The target was an RlpA-like protein double-psi beta-barrel domain-containing protein from bacteria.

Target sequence: MTKSTLVLATAALFLGASATQSQAQSRSGRAAYNLPSRHMTTAARYEPIGSILKVTNPHTGKTITVRVDGRGPYNGNRILDLSTGSFKALYGSLGRGVGPVKYTVIKRGK

Starting binder sequence: GVLDLDEDDAYTFMRIHLRGLENAIENGDSEEIKDYYLARISDFKELMQDKNFKDSLTPERKETLLRLLRRMAEYYGDKFEELIAMVEAA

The predicted pose of the binder on its target:
Amino acid sequence: MTKSTLVLATAALFLGASATQSQAQSRSGRAAYNLPSRHMTTAARYEPIGSILKVTNPHTGKTITVRVDGRGPYNGNRILDLSTGSFKALYGSLGRGVGPVKYTVIKRGK
Amino acid sequence: GVLDLDEDDAYTFMRIHLRGLENAIENGDSEEIKDYYLARISDFKELMQDKNFKDSLTPERKETLLRLLRRMAEYYGDKFEELIAMVEAA
């Protein structure tokens, strides 16, 4: 009785927990750069300072990890304002100025 | 800061942001977007005070920067006159 009851209750709770865990935030847009820094950081339009993002160049699949240390950008459909170091890591150079980007939130800041 | 960039990246940073402001003007973008680029003027002045960056500027790079800066001065006037003088003197 105890094992069977636990399995049923666990299955119900597991489904609820699974649905909650599957709601990680992701976004697509454009990224530019504005802060001249080698640190792997970004300003983010939608994410609190202290957030950790897994950031992907959708054209190459290149992926980096950055910490949100500022708010913005507020320019059009830009969602990230990467440090120059992060931008180079993601796109290979600074020359493009603005590039396509997507990200998921690994850890939400406060 | 901008002085952490090597000379080629510093030039690209300056050129790309000046071109971004030029595009914002031509597109009739909001004052918020133009101010985003105008906030980099202090970084550009910091670069133009750095001997290594100034010494790295080829005639072609100076010409490119001056063309962009003079175009900005047509719109903003005195905000860019000091930078123009700095690039001309480099």
């Amino acid at each position: 009785m105890t094992k069977s009851t636990l399995v049923l209750a666990t299955a119900a709770l597991f489904l609820g927990a699974s649905a909650t865990q599957s709601q990680a935030q992701s976004r697509s847009g454009r990224a530019a750069y504005n802060l001249p820094s080698r640190h792997m950081t970004t300003a983010a339009r939608y994410e609190p300072i202290g957030s950790i993002l897994k950031v992907t160049n959708p054209h190459t699949g290149k992926t980096i990890t950055v910490r949100v240390d500022g708010r913005g950008p507020y320019n059009g459909n830009r969602i990230l304002d990467l440090s120059t170091g992060s931008f180079k890591a993601l796109y290979g150079s600074l020359g493009r100025g603005v590039g396509p980007v997507k990200y998921t939130v690994i850890k939400r800041g406060k | 800061g901008v002085l952490d960039l090597d000379e080629d990246d510093a030039y690209t940073f300056m050129r790309i942001h000046l071109r971004g402001l030029e595009n914002a003007i031509e597109n009739g973008d909001s004052e918020e977007i133009k101010d985003y680029y105008l906030a980099r003027i202090s970084d550009f002045k910091e670069l133009m005070q750095d001997k290594n960056f100034k010494d790295s500027l080829t005639p072609e790079r100076k010409e490119t920067l001056l063309r962009l800066l003079r175009r900005m001065a047509e719109y903003y006037g005195d905000k860019f006159e000091e930078l123009i003088a700095m690039v001309e003197a480099a």

All structures and binding outcomes described here were predicted by computation, not measured.

## Mutant 1: Y36D

Y36, in the binder's second helix, lay against the target's N34 and hydrogen-bonded to its D81. In terms of predicted binding, Y36D was a step backward from the parent sequence, here the starting binder. The aspartate only grazed the target's N34, N75 and R78. Short and negatively charged, it was probably a poor partner for the acidic D81.

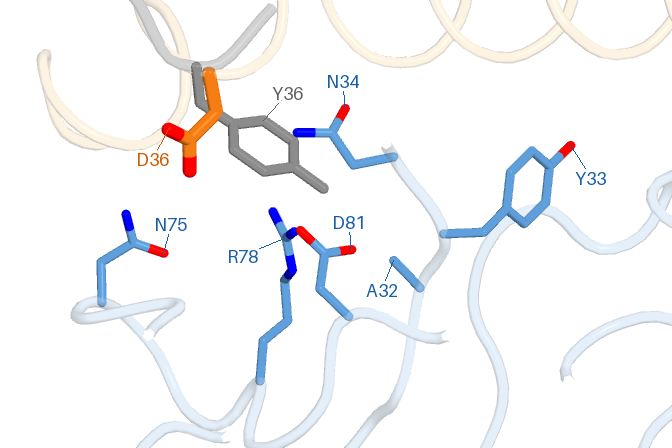
Y36D near target N34, N75, R78 and D81, with the old side chain gray, the new one orange and target residues blue. Here and below, any dashes link polar atoms that lie close in one sampled model; the text follows the consensus of the predictions, so the two can differ.

## Mutant 2: I16S and I33H

I16, in the binder's first helix, rested on the target's Y33 and G97, while I33, in the second, touched its N75. The complex bearing I16S and I33H was likely far looser than with the parent sequence. No reliable binding arrangement emerged. Both mutations replaced a hydrophobic contact with a polar side chain, but their effects could not be separated.

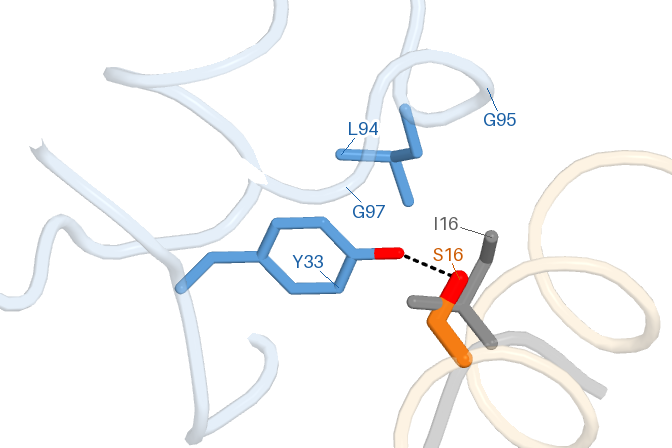
I16S beside target Y33, L94, G95 and G97.

## Mutant 3: F13W and Y36F

F13, in the binder's first helix, sat against the target's Y33, P36 and T84, and Y36 supplied the hydrogen bond to its D81. Following F13W and Y36F, predicted binding was greatly reduced, and the binder could not be placed with certainty. Tryptophan may have crowded its site, or losing the tyrosine hydroxyl may have been costly, or both.

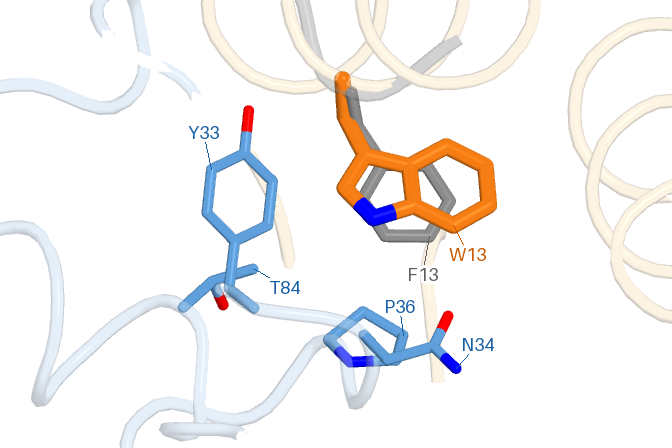
F13W, laid onto the earlier design's pose, with target Y33, N34, P36 and T84.

## Mutant 4: V2P and Y36R

V2, in the binder's opening loop, touched the target's P36, and Y36 still met its N34 and D81. The prediction placed V2P with Y36R above the parent sequence, and both were carried forward. R36 formed a salt bridge with target D81. P2 made no lasting contact, but the binder's L3 and D43 now met target P36. Pairing opposite charges was a plausible source of the gain, although neither mutation was tested alone.

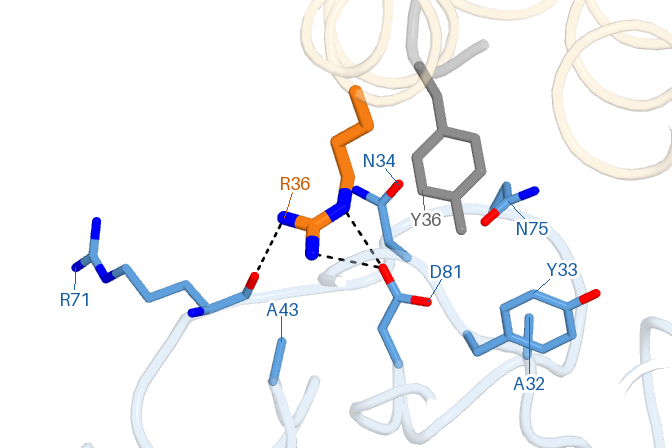
Y36R among target Y33, N34, R71, N75 and D81.

## Mutant 5: R36W

The binder's new R36 was paired with the target's D81. The R36W mutant was predicted to associate far less readily than the parent sequence. Its position on the target was unresolved. Tryptophan is bulky and uncharged, and probably could not offer D81 a well-placed polar group, as tyrosine and arginine had.

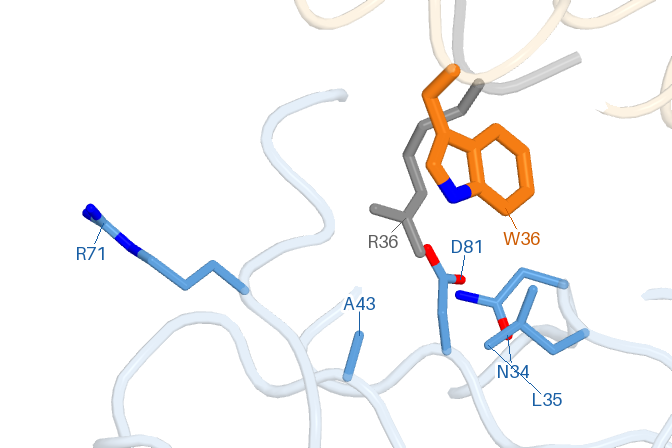
R36W near target N34, L35, A43, R71 and D81.

## Mutant 6: R40L

R40, a turn further along the binder's second helix, lay against the target's N34 and hydrogen-bonded to it. Per the model, R40L probably impaired recognition of the target severely. No dependable complex was obtained. Leucine is shorter and its side chain cannot form hydrogen bonds, so the link to N34 was presumably lost.

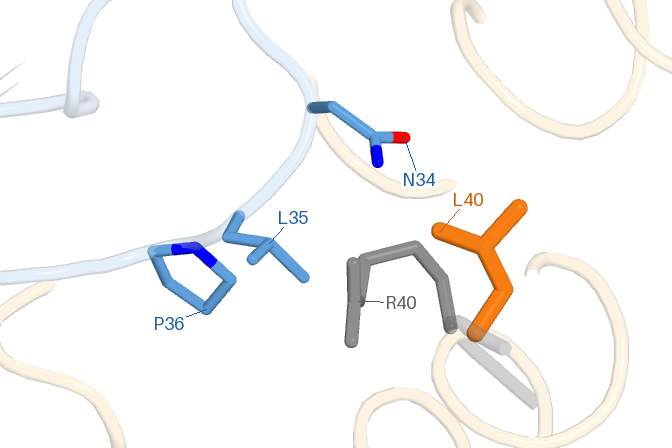
R40L beside target N34, L35 and P36.

## Mutant 7: I16H

The binder's I16 made only nonpolar contact with the target's Y33 and G97. For predicted binding, I16H was an improvement over the parent sequence, and it was kept. Histidine preserved both contacts and hydrogen-bonded to the backbone of Y33, while the binder's H17 gave up its own bond to that backbone. The ring seemingly combined enough bulk to cover the surface with a well-placed polar atom.

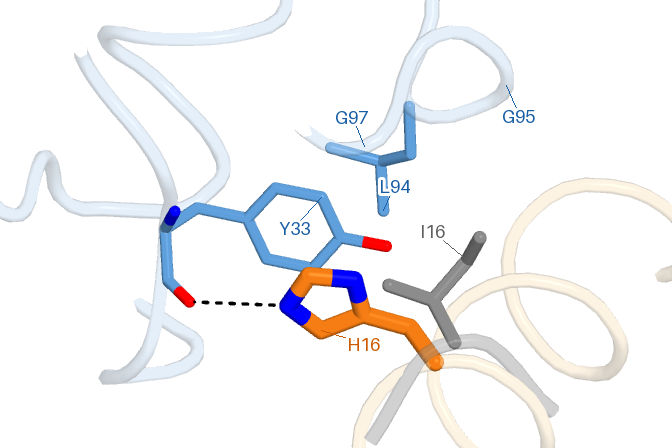
I16H with target Y33, L94, G95 and G97.

## Mutant 8: R40W

The binder's R40 remained hydrogen-bonded to the target's N34. The complex with R40W was likely much looser than with the parent sequence, and no convincing geometry was found. Tryptophan can donate a hydrogen bond, but its rigid ring probably could not reproduce the reach of a flexible arginine.

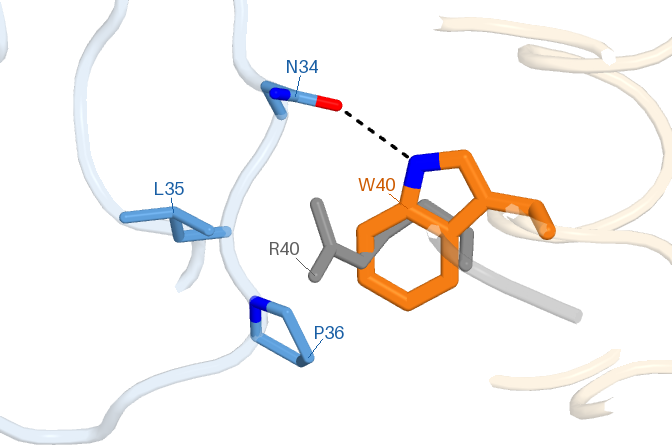
R40W next to target N34, L35 and P36.

## Mutant 9: D9Y

D9, in the binder's first helix, touched the target's K88 and L94 and formed a salt bridge with the lysine. After D9Y, predicted binding fell sharply. The binder had no well-defined placement. Tyrosine removed the negative charge facing K88, a likely cause, and its bulk may have added to the problem.

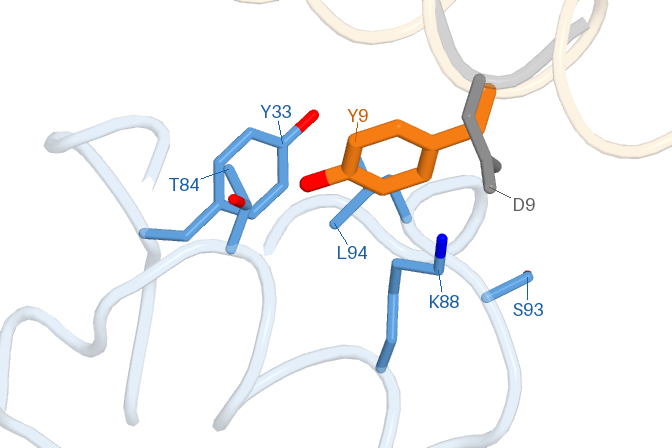
D9Y, laid onto the earlier design's pose, near target T84, K88 and L94.

## Mutant 10: L5N

L5, in the binder's opening loop, only brushed the target's T84 and L94 at this stage. The model put L5N far below the parent sequence and gave no trustworthy arrangement. Such light contacts did not explain so large a loss. Leucine may have helped position the loop against the rest of the binder.

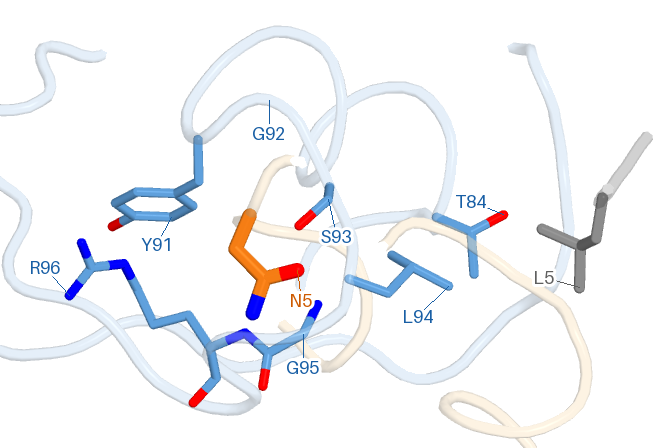
L5N, laid onto the earlier design's pose, near target T84, L94 and G95.

## Mutant 11: D9L

The binder's D9 still bridged to the target's K88, alongside its L94. The D9L mutant was expected to associate much less readily than the parent sequence. Again, the placement was uncertain. Leucine is nearer aspartate in size than tyrosine is and could have suited L94, so the two results together pointed to the missing charge.

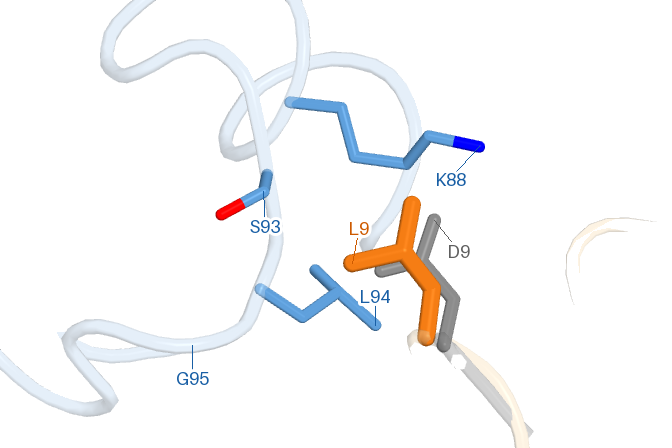
D9L, laid onto the earlier design's pose, with target K88, S93, L94 and G95.

## Mutant 12: I33V

The binder's I33 rested against N75 in a target loop. According to the model, I33V probably enhanced recognition, and it joined the parent sequence. Valine touched both Y74 and N75 of the target. The binder's R36 gained a hydrogen bond to the backbone of target R71 and no longer sat near the like-charged R78, which now hydrogen-bonded to binder Y37. Removing one methyl group may have let the helix settle more favorably.

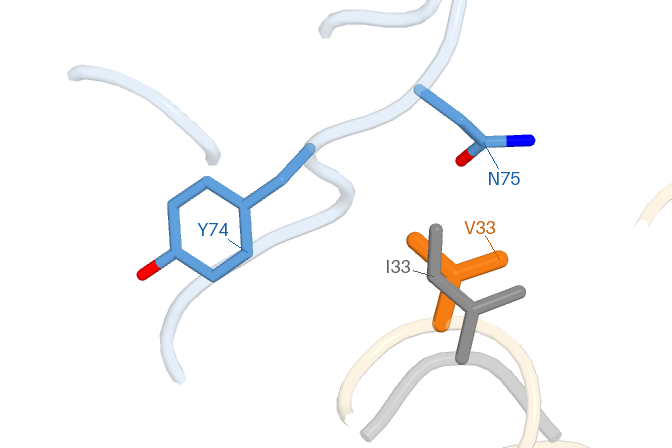
I33V against target Y74 and N75.

## Mutant 13: H17I

H17, in the binder's first helix, touched the target's Y33 and hydrogen-bonded to both the backbone and side chain of its N34. In predicted binding, H17I was an advance on the parent sequence and was retained. Isoleucine simply leaned on N34. The binder's G1 formed a backbone hydrogen bond with target P36, P2 replaced L3 against that proline, and L5 replaced F13 against target T84. The histidine's bonds were apparently dispensable, and the gain may have come from this resettling.

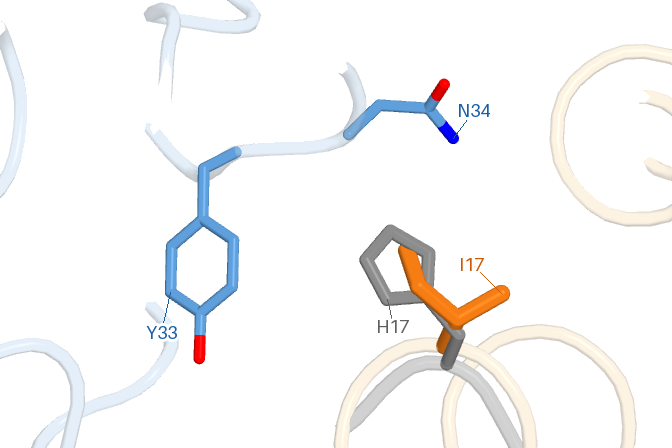
H17I beside target Y33 and N34.

## Mutant 14: E32K

E32, in the binder's second helix, lay against the target's Y74. The complex bearing E32K was likely about as tight as with the parent sequence, which stayed unchanged. Lysine kept the Y74 contact, while the binder's opening loop shifted and R36 touched target G72. Tolerance of a charge reversal suggested that the contact relied on the side chain's carbon atoms.

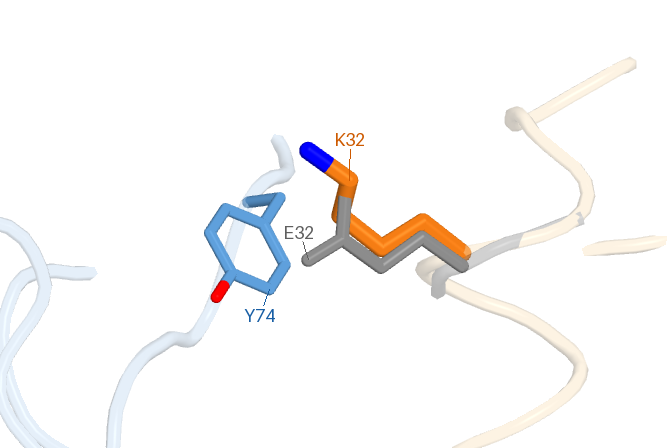
E32K next to target Y74.

## Mutant 15: D43K

D43, further along the binder's second helix, touched the target's P36. Following D43K, predicted binding was reduced. Lysine still met P36, but the binder's G1 and P2 lost their hold on it, and new contacts from L3, R36 and R40 did not compensate. E32K had shifted the loop similarly without penalty, so the contacts left this loss unexplained. Added positive charge near the binder's R40 was one possible cause.

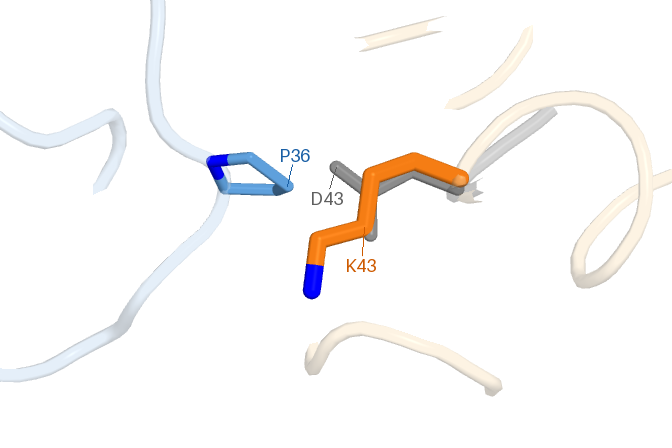
D43K beside target P36.

## Mutant 16: L5Y

The binder's L5 now sat against the target's T84. L5Y was predicted to rank far below the parent sequence. The binder shifted on the target, with Y5 touching target P36 and the backbones of Y5 and D4 bonding to target R38. The binder lost the hydrogen bonds from G1 to P36 and H16 to Y33, along with I17's contact with N34. As with asparagine, the replacement probably did not fit where leucine had held the loop.

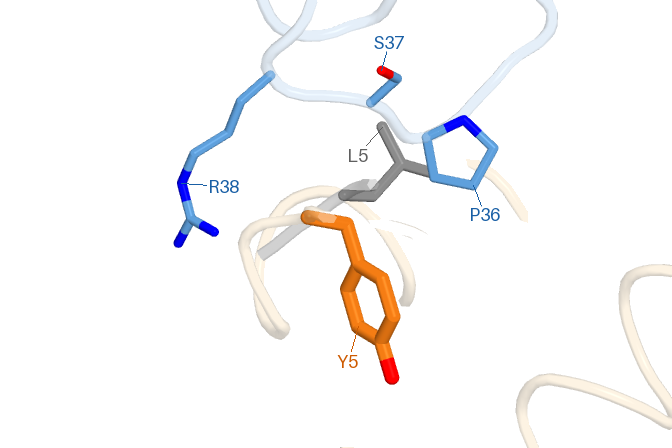
L5Y near target P36, S37 and R38, with the old binder laid onto the new pose.

## Mutant 17: E32I

The binder's E32 was still resting on the target's Y74. The E32I mutant was predicted to associate about as readily as the parent sequence and was not adopted. Isoleucine kept the same contact, with no changes elsewhere. Acidic, basic and hydrophobic side chains thus all seemed adequate here.

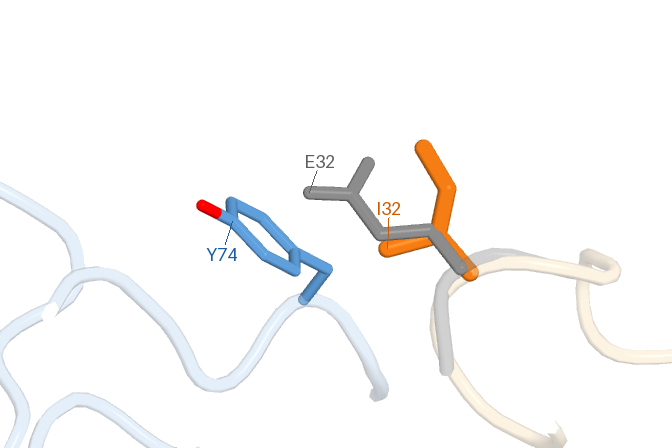
E32I against target Y74.

## Mutant 18: R40Q

The binder's R40 continued to touch and hydrogen-bond to the target's N34. Per the model, R40Q probably weakened recognition greatly, leaving no credible binding arrangement. Glutamine is flexible and polar, yet it fared as poorly as leucine and tryptophan. The position appeared to need arginine's length, its charged tip, or both.

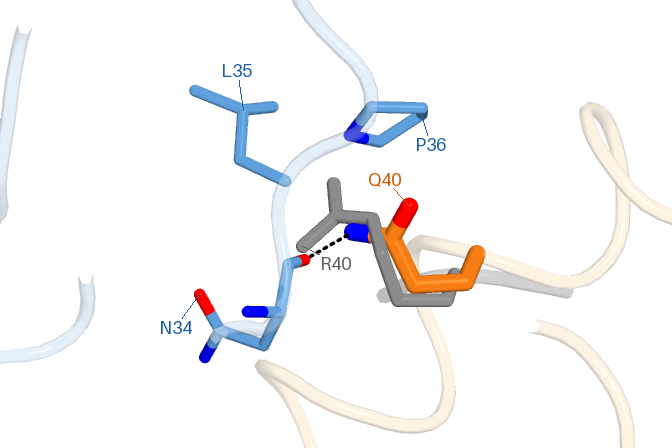
R40Q with target N34, L35 and P36.

## The resulting binder

The best design was mutant 13, which carried V2P, I16H, H17I, I33V and Y36R. It was predicted to bind far better than the starting binder, with a confidently modelled interface.

Final binder sequence: GPLDLDEDDAYTFMRHILRGLENAIENGDSEEVKDRYLARISDFKELMQDKNFKDSLTPERKETLLRLLRRMAEYYGDKFEELIAMVEAA

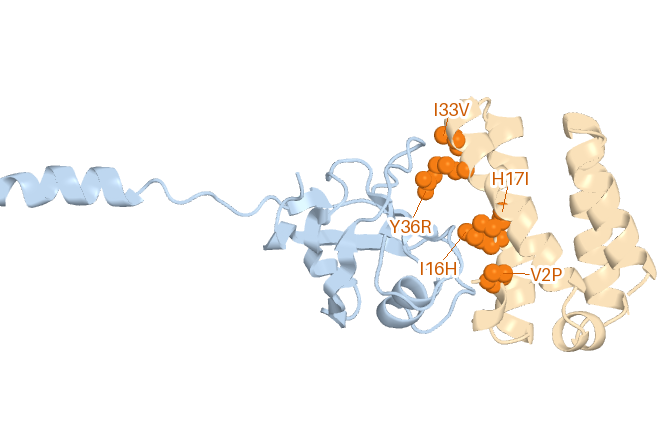
The whole final complex, with the target pale blue, the binder pale orange and side chains that differ from the start as orange spheres.

The predictions favored three charged anchors on the binder: aspartate at 9 for the target's K88, arginine at 36 for its D81, and arginine at 40 for its N34. Every replacement at 9 or 40 was heavily penalized, as was tryptophan at 36, where aspartate was also unfavorable.

Around these anchors, the model preferred histidine at binder position 16, covering target Y33 and G97 and bonding to the Y33 backbone. It favored modest hydrophobic side chains nearby: isoleucine at 17 against target N34, and valine at 33 against target Y74 and N75. Binder F13 remained on target Y33 and P36, though its importance was never tested alone.

The binder's opening loop met target P36 through G1 and P2, R38 through a salt bridge from D4, and T84 through L5. The predictions favored keeping that leucine, avoiding asparagine or tyrosine in its place, and avoiding lysine at 43. Binder position 32, against target Y74, was the most permissive, accepting glutamate, lysine or isoleucine about equally.